Fitting an antibody to a phage tail assembly protein

The surface this antibody covers is mostly helical, with exposed leucines and a methionine set among polar side chains and short loops. It belongs to a phage tail assembly protein from an Anaerolineales bacterium.

The target: MHQEYEFQLPCGFYDELGQLHQFGRMRLATALDEMESLTNAQQQGNLNLLPALLLSRVITQLGPFAGVDGYMLQQLYAADVAYLSDLYLRLNSPENLQLQTTCPQCQVSYQVEVISR

The starting antibody Fv: VH: DVQLQESGPSLVKPSQTLSLTCSVTGDSIFLDIYSWIRKFPGNRLEYMGYVFFSGNTYYNPSLKSRISITRDTSKNQYYLDLNSVTTEDTATYYCANVITMYWGQGTLVTVSA VL: DIVLTQSPATLSVTPGNSVSLSCRASQSISDDLHWYQQKSHESPRLLIKYASTRESGIPSRFRGRGRGTRFRLSINSVETEDFGMYFCQQDYGTTWTFGGGTKLEIK

Co-folded model of the target and the binder:
């Protein structure tokens, strides 16, 4: 729950029943996600796969699907891929992870910094 | 078209910290990974380490106690700090994009008393 | 660490002749071997990625081959602009390493 963020695709995609899907969920990436995705892209001899490999690890829901693979990502509109890429960068940047947090007991807001190491 | 430019002092005294900046300009690509590489006199090249967009880093074990690679996404800059330098750290220092395999122009740093 | 051994250290050639540069890895690295050229006062330039794929804009006289532990860079009909240093580099392991280089010089 703390690690997932809802999103809405600009365009979305249609399923086999003709229904439009625009909503999904993305979690934060771990160091393991990044290192294993880099290694996977290197082993495949194509570092251009890295964005798709990373997104496929961190998108936990896309429409009716409980995950995505690289083939699904390649079928999305360019605007949707750009949106997902920007969302990944915003969520996983140390500067963009400074979140205002409200204390549940006293409702006092304070900033939480994510340490980049 | 992404361009990389290294900057920092050209002369550093032994025992001090060598600090360099890699400035990235142009259209950034998704999920960039940046590295620092140095070339010693005598043409030996060494990967020093790399940093993911997330800030996660990998350092060459030979440097792990002395090296720090950090970034500032608001300025699109990547930083190298190398502590406790000796004359053996004299080299040309490059930053490079790991995905495109393109290098900056390099900056010569001399460590001498 | 994965050690890359380049040979020869220096290769003298008359322009127009062909040469072959060797890079040997201390363990199998599949095809995760890249070749760079570096001329005096320039940054390294990627020539070949993944053992055999020429980078965009690299002349066809440059060809790479190999897999596993043995890799070669061939330059057919060497031109005067080709003289300089050549490095192989691997990114198969977690610590990425370079070979010691081969200097290509005019005979």

Antibody residues are marked HC for heavy chain or LC for light chain, and unmarked residues belong to the target. Numbering runs sequentially along each chain, without a standard antibody scheme. Every structure and binding effect here is computed rather than measured. Each round mutates the current lead, initially the starting Fv, and is compared with it.

Round 1 tries HC F53G, removing a CDR-H2 ring that rests against target L89 and S93. Predicted affinity rises, and this becomes the current lead. The glycine only grazes L89, while HC F30 gains a contact with A82. A bulky side chain here may keep the neighbouring loops from settling onto the target.

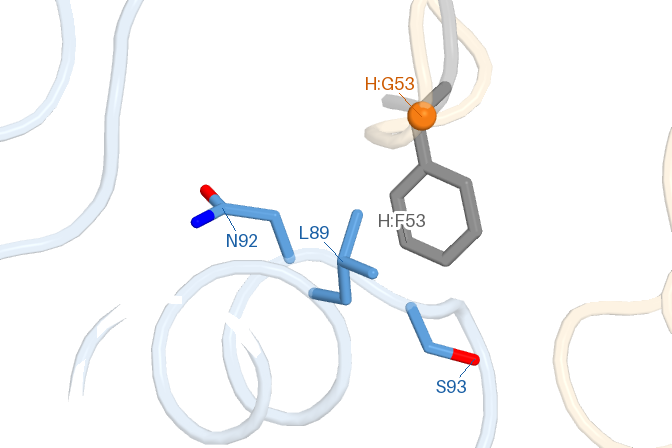
HC F53G near target L89, N92 and S93, with the old side chain gray, the new one orange and target residues blue. Here and below, any dashes link polar atoms that lie close in one sampled model; the description keeps to bonds found in a majority of the models.

Round 2 makes HC I99L in CDR-H3, where the isoleucine packs against L47, N48 and L50. The modelled interaction gets weaker, so the lead stays. Leucine trades N48 for P51, and LC Y50 loses G45, despite new contacts at D86 and Q42. The two side chains are equally large, which suggests that shape matters here.

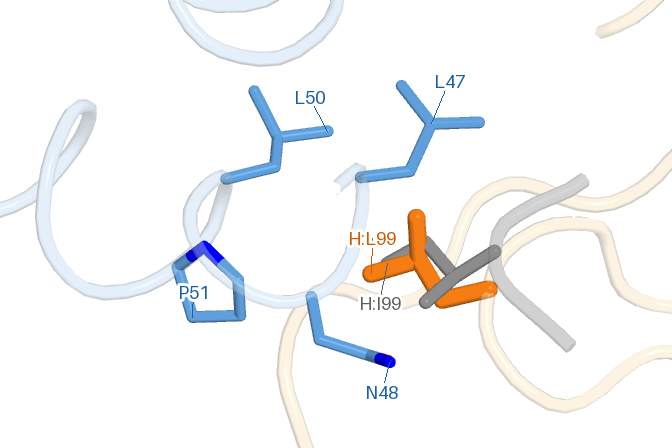
HC I99L with target L47, N48, L50 and P51.

Round 3 tests HC I99T against the same L47, N48 and L50 patch. It is predicted to impair binding and is dropped. Threonine reaches only L47, and HC F30 comes away from A82 and S85. Although it branches like isoleucine, it is probably too short and polar to cover these leucines.

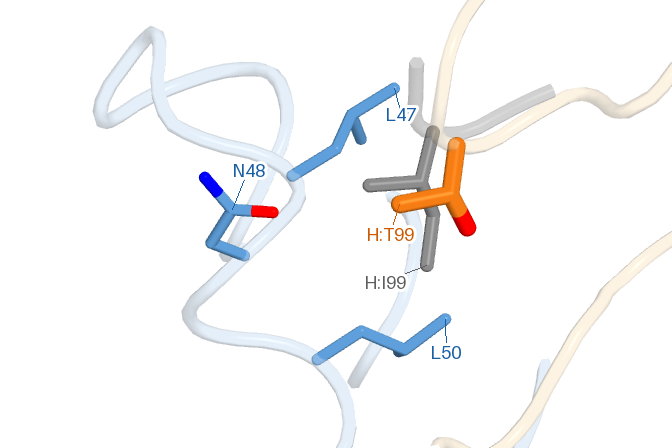
HC I99T with target L47, N48 and L50.

Round 4 combines HC I33V + LC D32H. The isoleucine sits against L38 and L50, and the aspartate, in CDR-L1, just brushes Q42. The pair is predicted to be advantageous, and both mutations enter the current lead. Valine keeps only a faint contact with L50, but histidine hydrogen bonds to the Q42 backbone. That bond is a plausible source of the gain, though neither mutation is tested alone.

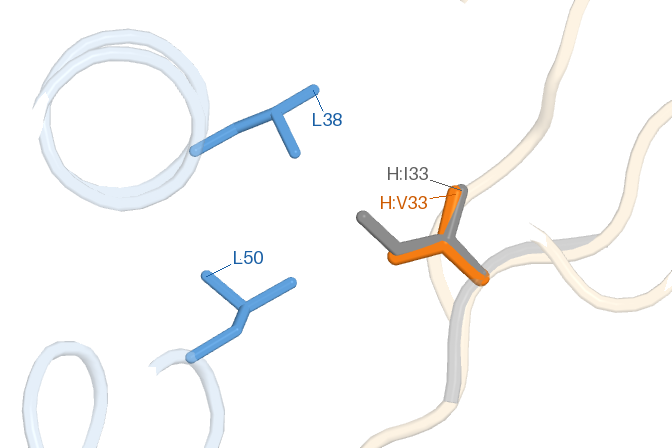
HC I33V beside target L38 and L50.

Round 5 brings HC G53M + HC I99E. The glycine lies at the edge of L89, and the isoleucine now spans L47, N48, L50 and P51. Predicted affinity falls sharply, and the lead is unchanged. No reliable binding arrangement emerges, so the new contacts are unknown. A charge among leucines and renewed bulk at HC position 53 could both be costly.

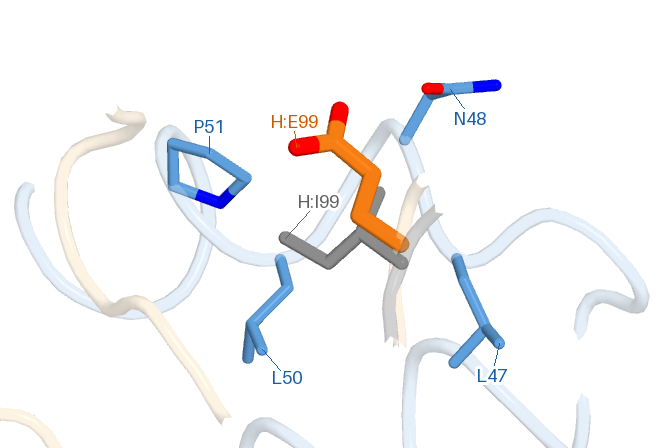
HC I99E, laid onto the lead's pose, with target L47, N48, L50 and P51.

Round 6 is HC L31F + LC Y50Q + LC D91N. HC L31, in CDR-H1, nestles among P51, L54, L55, S85, Y88 and L89. LC Y50 leans on G45, and LC D91 makes a backbone hydrogen bond with Q42. The modelled interaction gets much weaker, and the set is discarded. Both light chain contacts survive, but phenylalanine loses L55 and L89. A flat ring may suit this hollow poorly, although the other mutations could contribute.

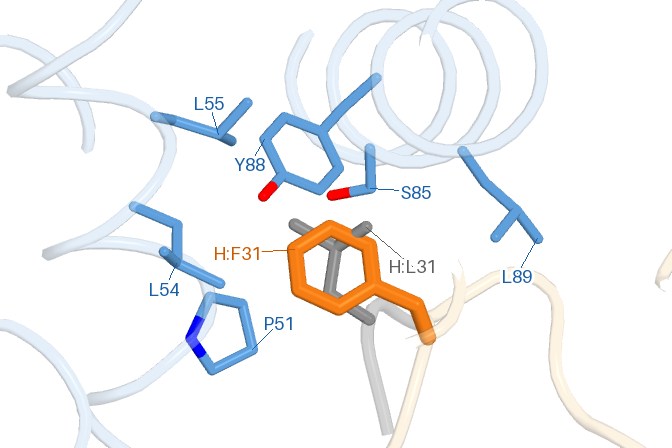
HC L31F among target P51, L54, L55, S85, Y88 and L89.

In round 7, HC L31F + HC V98M + LC Y50W replaces the leucine in that hollow, a valine skimming L47 and the tyrosine on G45. The combination is predicted to be severely damaging and is left behind. The model cannot place this antibody with confidence. Every replacement is larger than the original, so crowding is one possible cause.

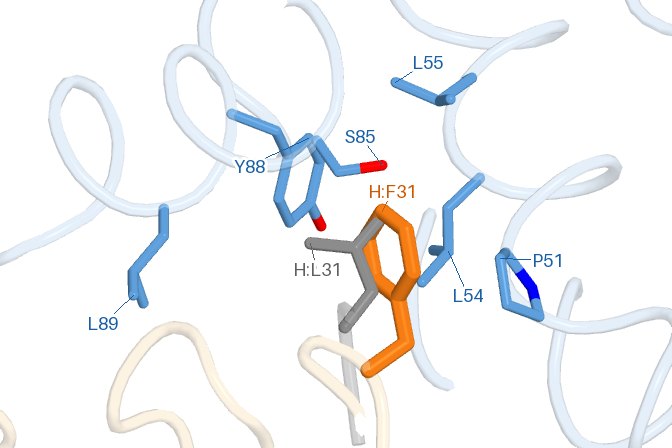
HC L31F with target P51, L54, L55, S85, Y88 and L89.

Round 8 changes only a CDR-L3 residue, LC D91M, at the backbone hydrogen bond with Q42. Predicted affinity falls, and the aspartate stays. The bond persists and LC T94 even gains M35, so the contacts do not explain the loss.

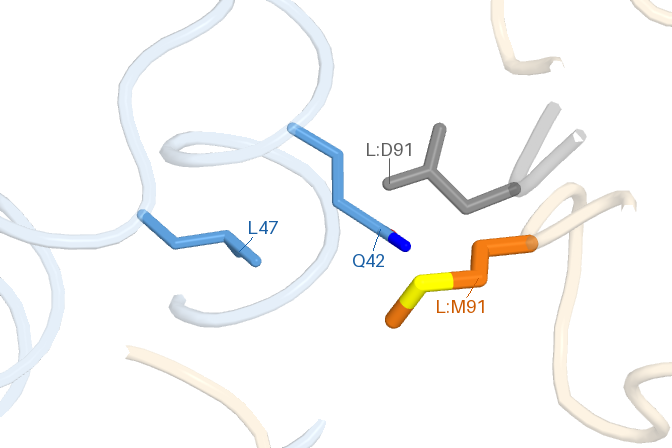
LC D91M near target Q42 and L47.

Round 9 tries HC T57A + HC Y58F + HC T100E, in CDR-H2 and CDR-H3, where none of the old residues holds a steady contact with the target. This is predicted to improve binding, and all three join the current lead. The new residues make no lasting contact either. An effect on loop shape or overall charge is conceivable, but the contacts offer no explanation and single out no mutation.

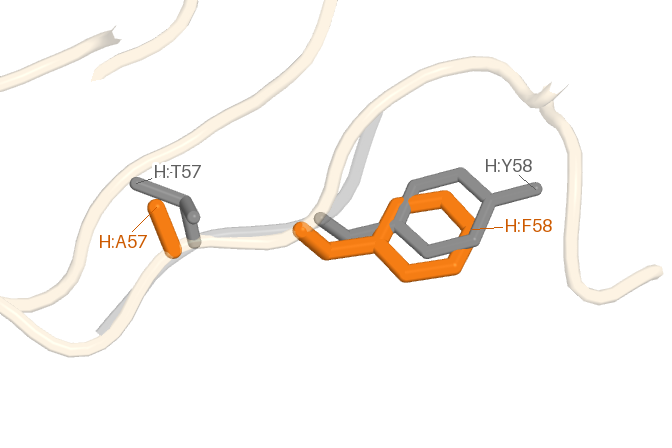
HC Y58F and HC T57A, with no target residue close enough to be drawn.

Round 10 pairs HC S54A + LC Y92G. The serine hydrogen bonds to E34, while the tyrosine has no regular partner on the target. The pair is predicted to be tolerated, with about the same affinity, and is not adopted. Alanine makes a backbone hydrogen bond with E34 and packs against Y88 and N92, perhaps making up for the missing hydroxyl. The glycine stays out of steady contact.

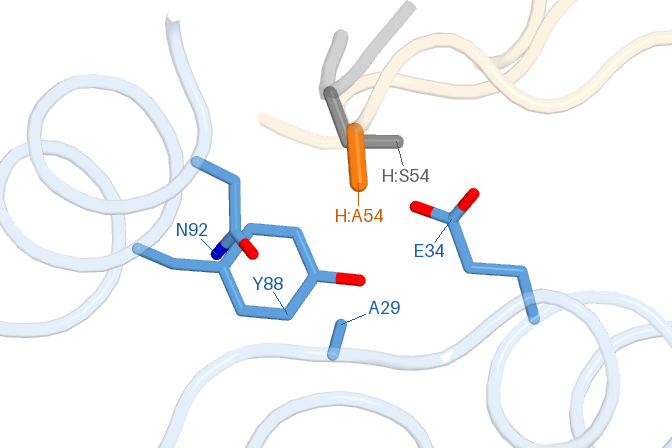
HC S54A with target A29, E34, Y88 and N92.

Round 11 makes HC L31V, shortening the side chain that touches P51, L54, L55, S85, Y88 and L89. Predicted affinity falls steeply, so the lead keeps its leucine. Valine retains only L54, and HC I99 loses P51. With no other mutation present, this is the clearest evidence about the hollow: being hydrophobic seems insufficient without leucine's reach and shape.

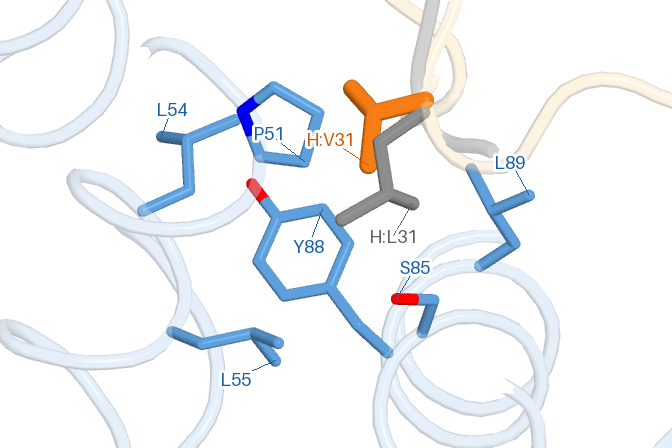
HC L31V facing target P51, L54, L55, S85, Y88 and L89.

Round 12 introduces HC F30Y + HC F52N. The first ring lies on A82 and S85, and the second covers E34, M35 and L38. The pair is predicted to impair binding heavily and goes no further. Its placement is too uncertain to give contacts. Losing a nonpolar cover for M35 and L38 is a reasonable suspect, but the added hydroxyl may matter too.

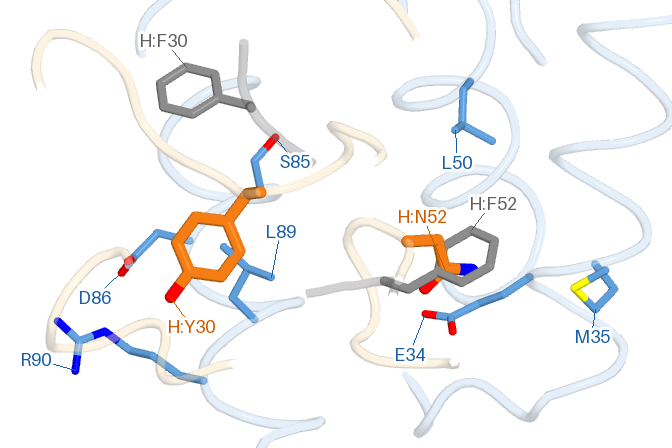
HC F52N and HC F30Y, laid onto the lead's pose, with target E34, M35, L50, S85, D86, L89 and R90.

Round 13 is HC L31T + LC Y50H + LC D91T, revisiting the hollow around L54, the G45 contact and the Q42 backbone bond. The modelled interaction becomes far weaker, leaving the lead in place. Again there is no dependable model of the complex. Threonine is as short as valine and more polar, so it probably fills the hollow badly, whatever its companions do.

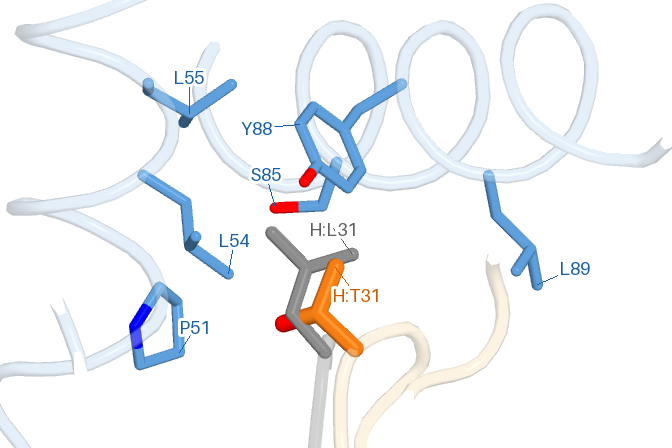
HC L31T with target P51, L54, L55, S85, Y88 and L89.

Round 14 tests HC L31F + LC H32N + LC W96R. The leucine occupies its hollow, the histidine both bonds to and packs against Q42, and the tryptophan rests on L38. The set is predicted to be very damaging and is not kept. Phenylalanine misses L89, asparagine keeps the backbone bond without the packing, and arginine leaves L38 to hydrogen bond with Q42. Nearby contacts shift in both directions. The new polar bond apparently cannot offset the lost packing.

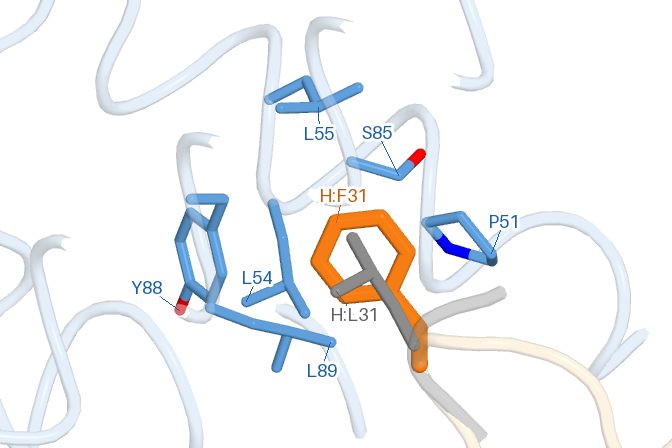
HC L31F set against target P51, L54, L55, S85, Y88 and L89.

Round 15 combines HC G53M + LC H32N, at the glycine bordering L89 and the histidine on Q42. Predicted affinity falls, and neither is carried forward. Asparagine again keeps only the backbone bond. Methionine and HC T73 now pack on L89, while HC L31 loses L55 and L89. Bulk at HC position 53 may displace that leucine, which would fit round 1, though the histidine's lost packing could also count.

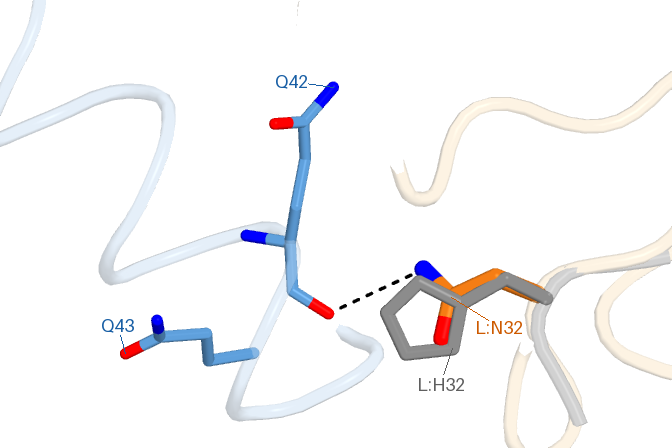
LC H32N beside target Q42 and Q43.

Round 16 makes HC F52H + LC H32T + LC D91N, changing the ring over E34, M35 and L38 along with both residues bonded to Q42. Binding is predicted to be greatly impaired, and the lead stands. The new histidine touches only E34, and threonine hardly reaches Q42. Asparagine preserves its backbone bond, and LC Y50 gains one to the L47 backbone. Weakening two separate patches together probably outweighs that addition.

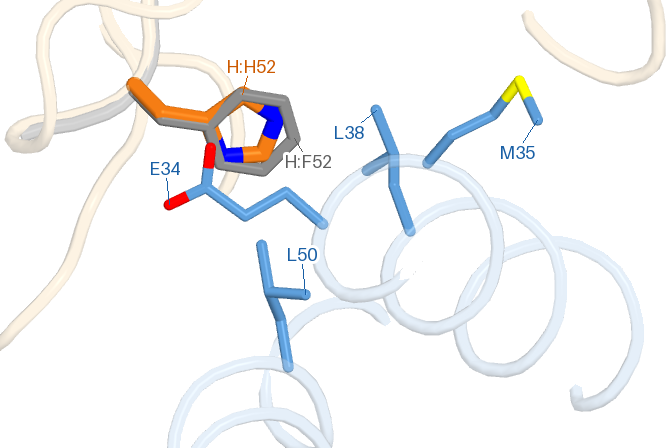
HC F52H with target E34, M35, L38 and L50.

Round 17 tries HC F30L + HC G55L + HC I99M. The phenylalanine touches A82 and S85, the glycine has no steady contact, and the isoleucine covers L47, N48, L50 and P51. The modelled interaction gets much weaker, and all three are dropped. HC L55 packs along A29, T30, A31 and E34, with a backbone bond to E34, and HC L30 shifts to S85 and D86. Methionine, however, loses both L47 and L50, and HC Y50 loses L38. New contacts at the rim seem a poor exchange for these leucines.

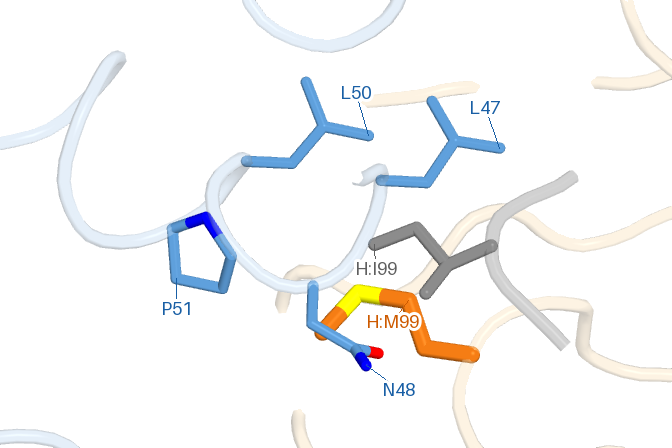
HC I99M with target L47, N48, L50 and P51.

Round 18 makes LC D91G, removing the side chain from a residue that forms a backbone bond with Q42. This is predicted to be damaging, so the lead is retained. The bond remains, HC S54 gains N92 and LC T94 gains M35. As with methionine, the contacts leave the loss unexplained, though aspartate may help shape the loop.

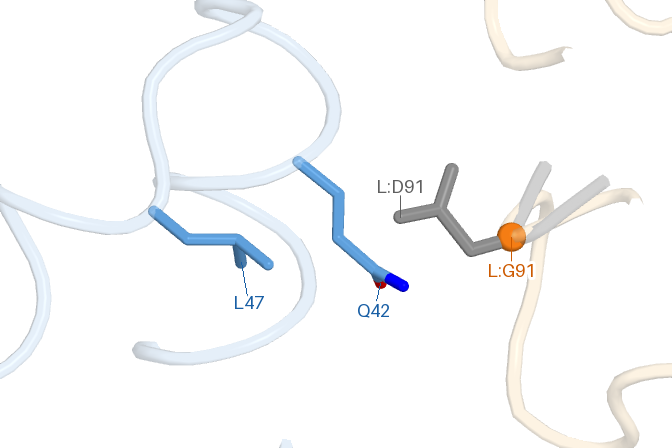
LC D91G near target Q42 and L47.

The best design overall is the lead from round 9, carrying HC I33V + HC F53G + HC T57A + HC Y58F + HC T100E + LC D32H. Its predicted affinity is far higher than at the start, and its interface is modelled with confidence.

Its sequence: VH: DVQLQESGPSLVKPSQTLSLTCSVTGDSIFLDVYSWIRKFPGNRLEYMGYVFGSGNAFYNPSLKSRISITRDTSKNQYYLDLNSVTTEDTATYYCANVIEMYWGQGTLVTVSA VL: DIVLTQSPATLSVTPGNSVSLSCRASQSISDHLHWYQQKSHESPRLLIKYASTRESGIPSRFRGRGRGTRFRLSINSVETEDFGMYFCQQDYGTTWTFGGGTKLEIK

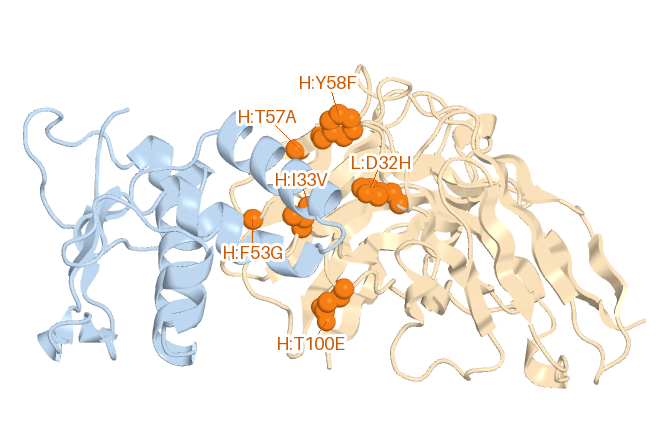
The whole final complex, with the target pale blue, the antibody pale orange and side chains that differ from the start as orange spheres.

The predictions favor a binder that matches this target's nonpolar patches closely. They most clearly want leucine at HC position 31, in the hollow lined by P51, L54, L55, S85, Y88 and L89, and isoleucine at HC position 99, across L47, N48, L50 and P51. Glycine is preferred at HC position 53, beside L89. The aromatic rings of HC Y50, HC F52 and LC W96 cover the M35 and L38 patch, while HC F30 lies on A82 and S85 and LC Y50 on G45. These look worth keeping, though none is tested alone.

At the polar edges, the favored design meets E34 with hydrogen bonds from HC S54 and HC N56, where the serine appears replaceable. It meets Q42 with LC H32 and LC D91, and the aspartate is preferred even though other residues keep its backbone bond. The predictions argue against shortening or reshaping HC L31 and HC I99, putting polar or charged groups over the target's leucines, and adding bulk at HC position 53.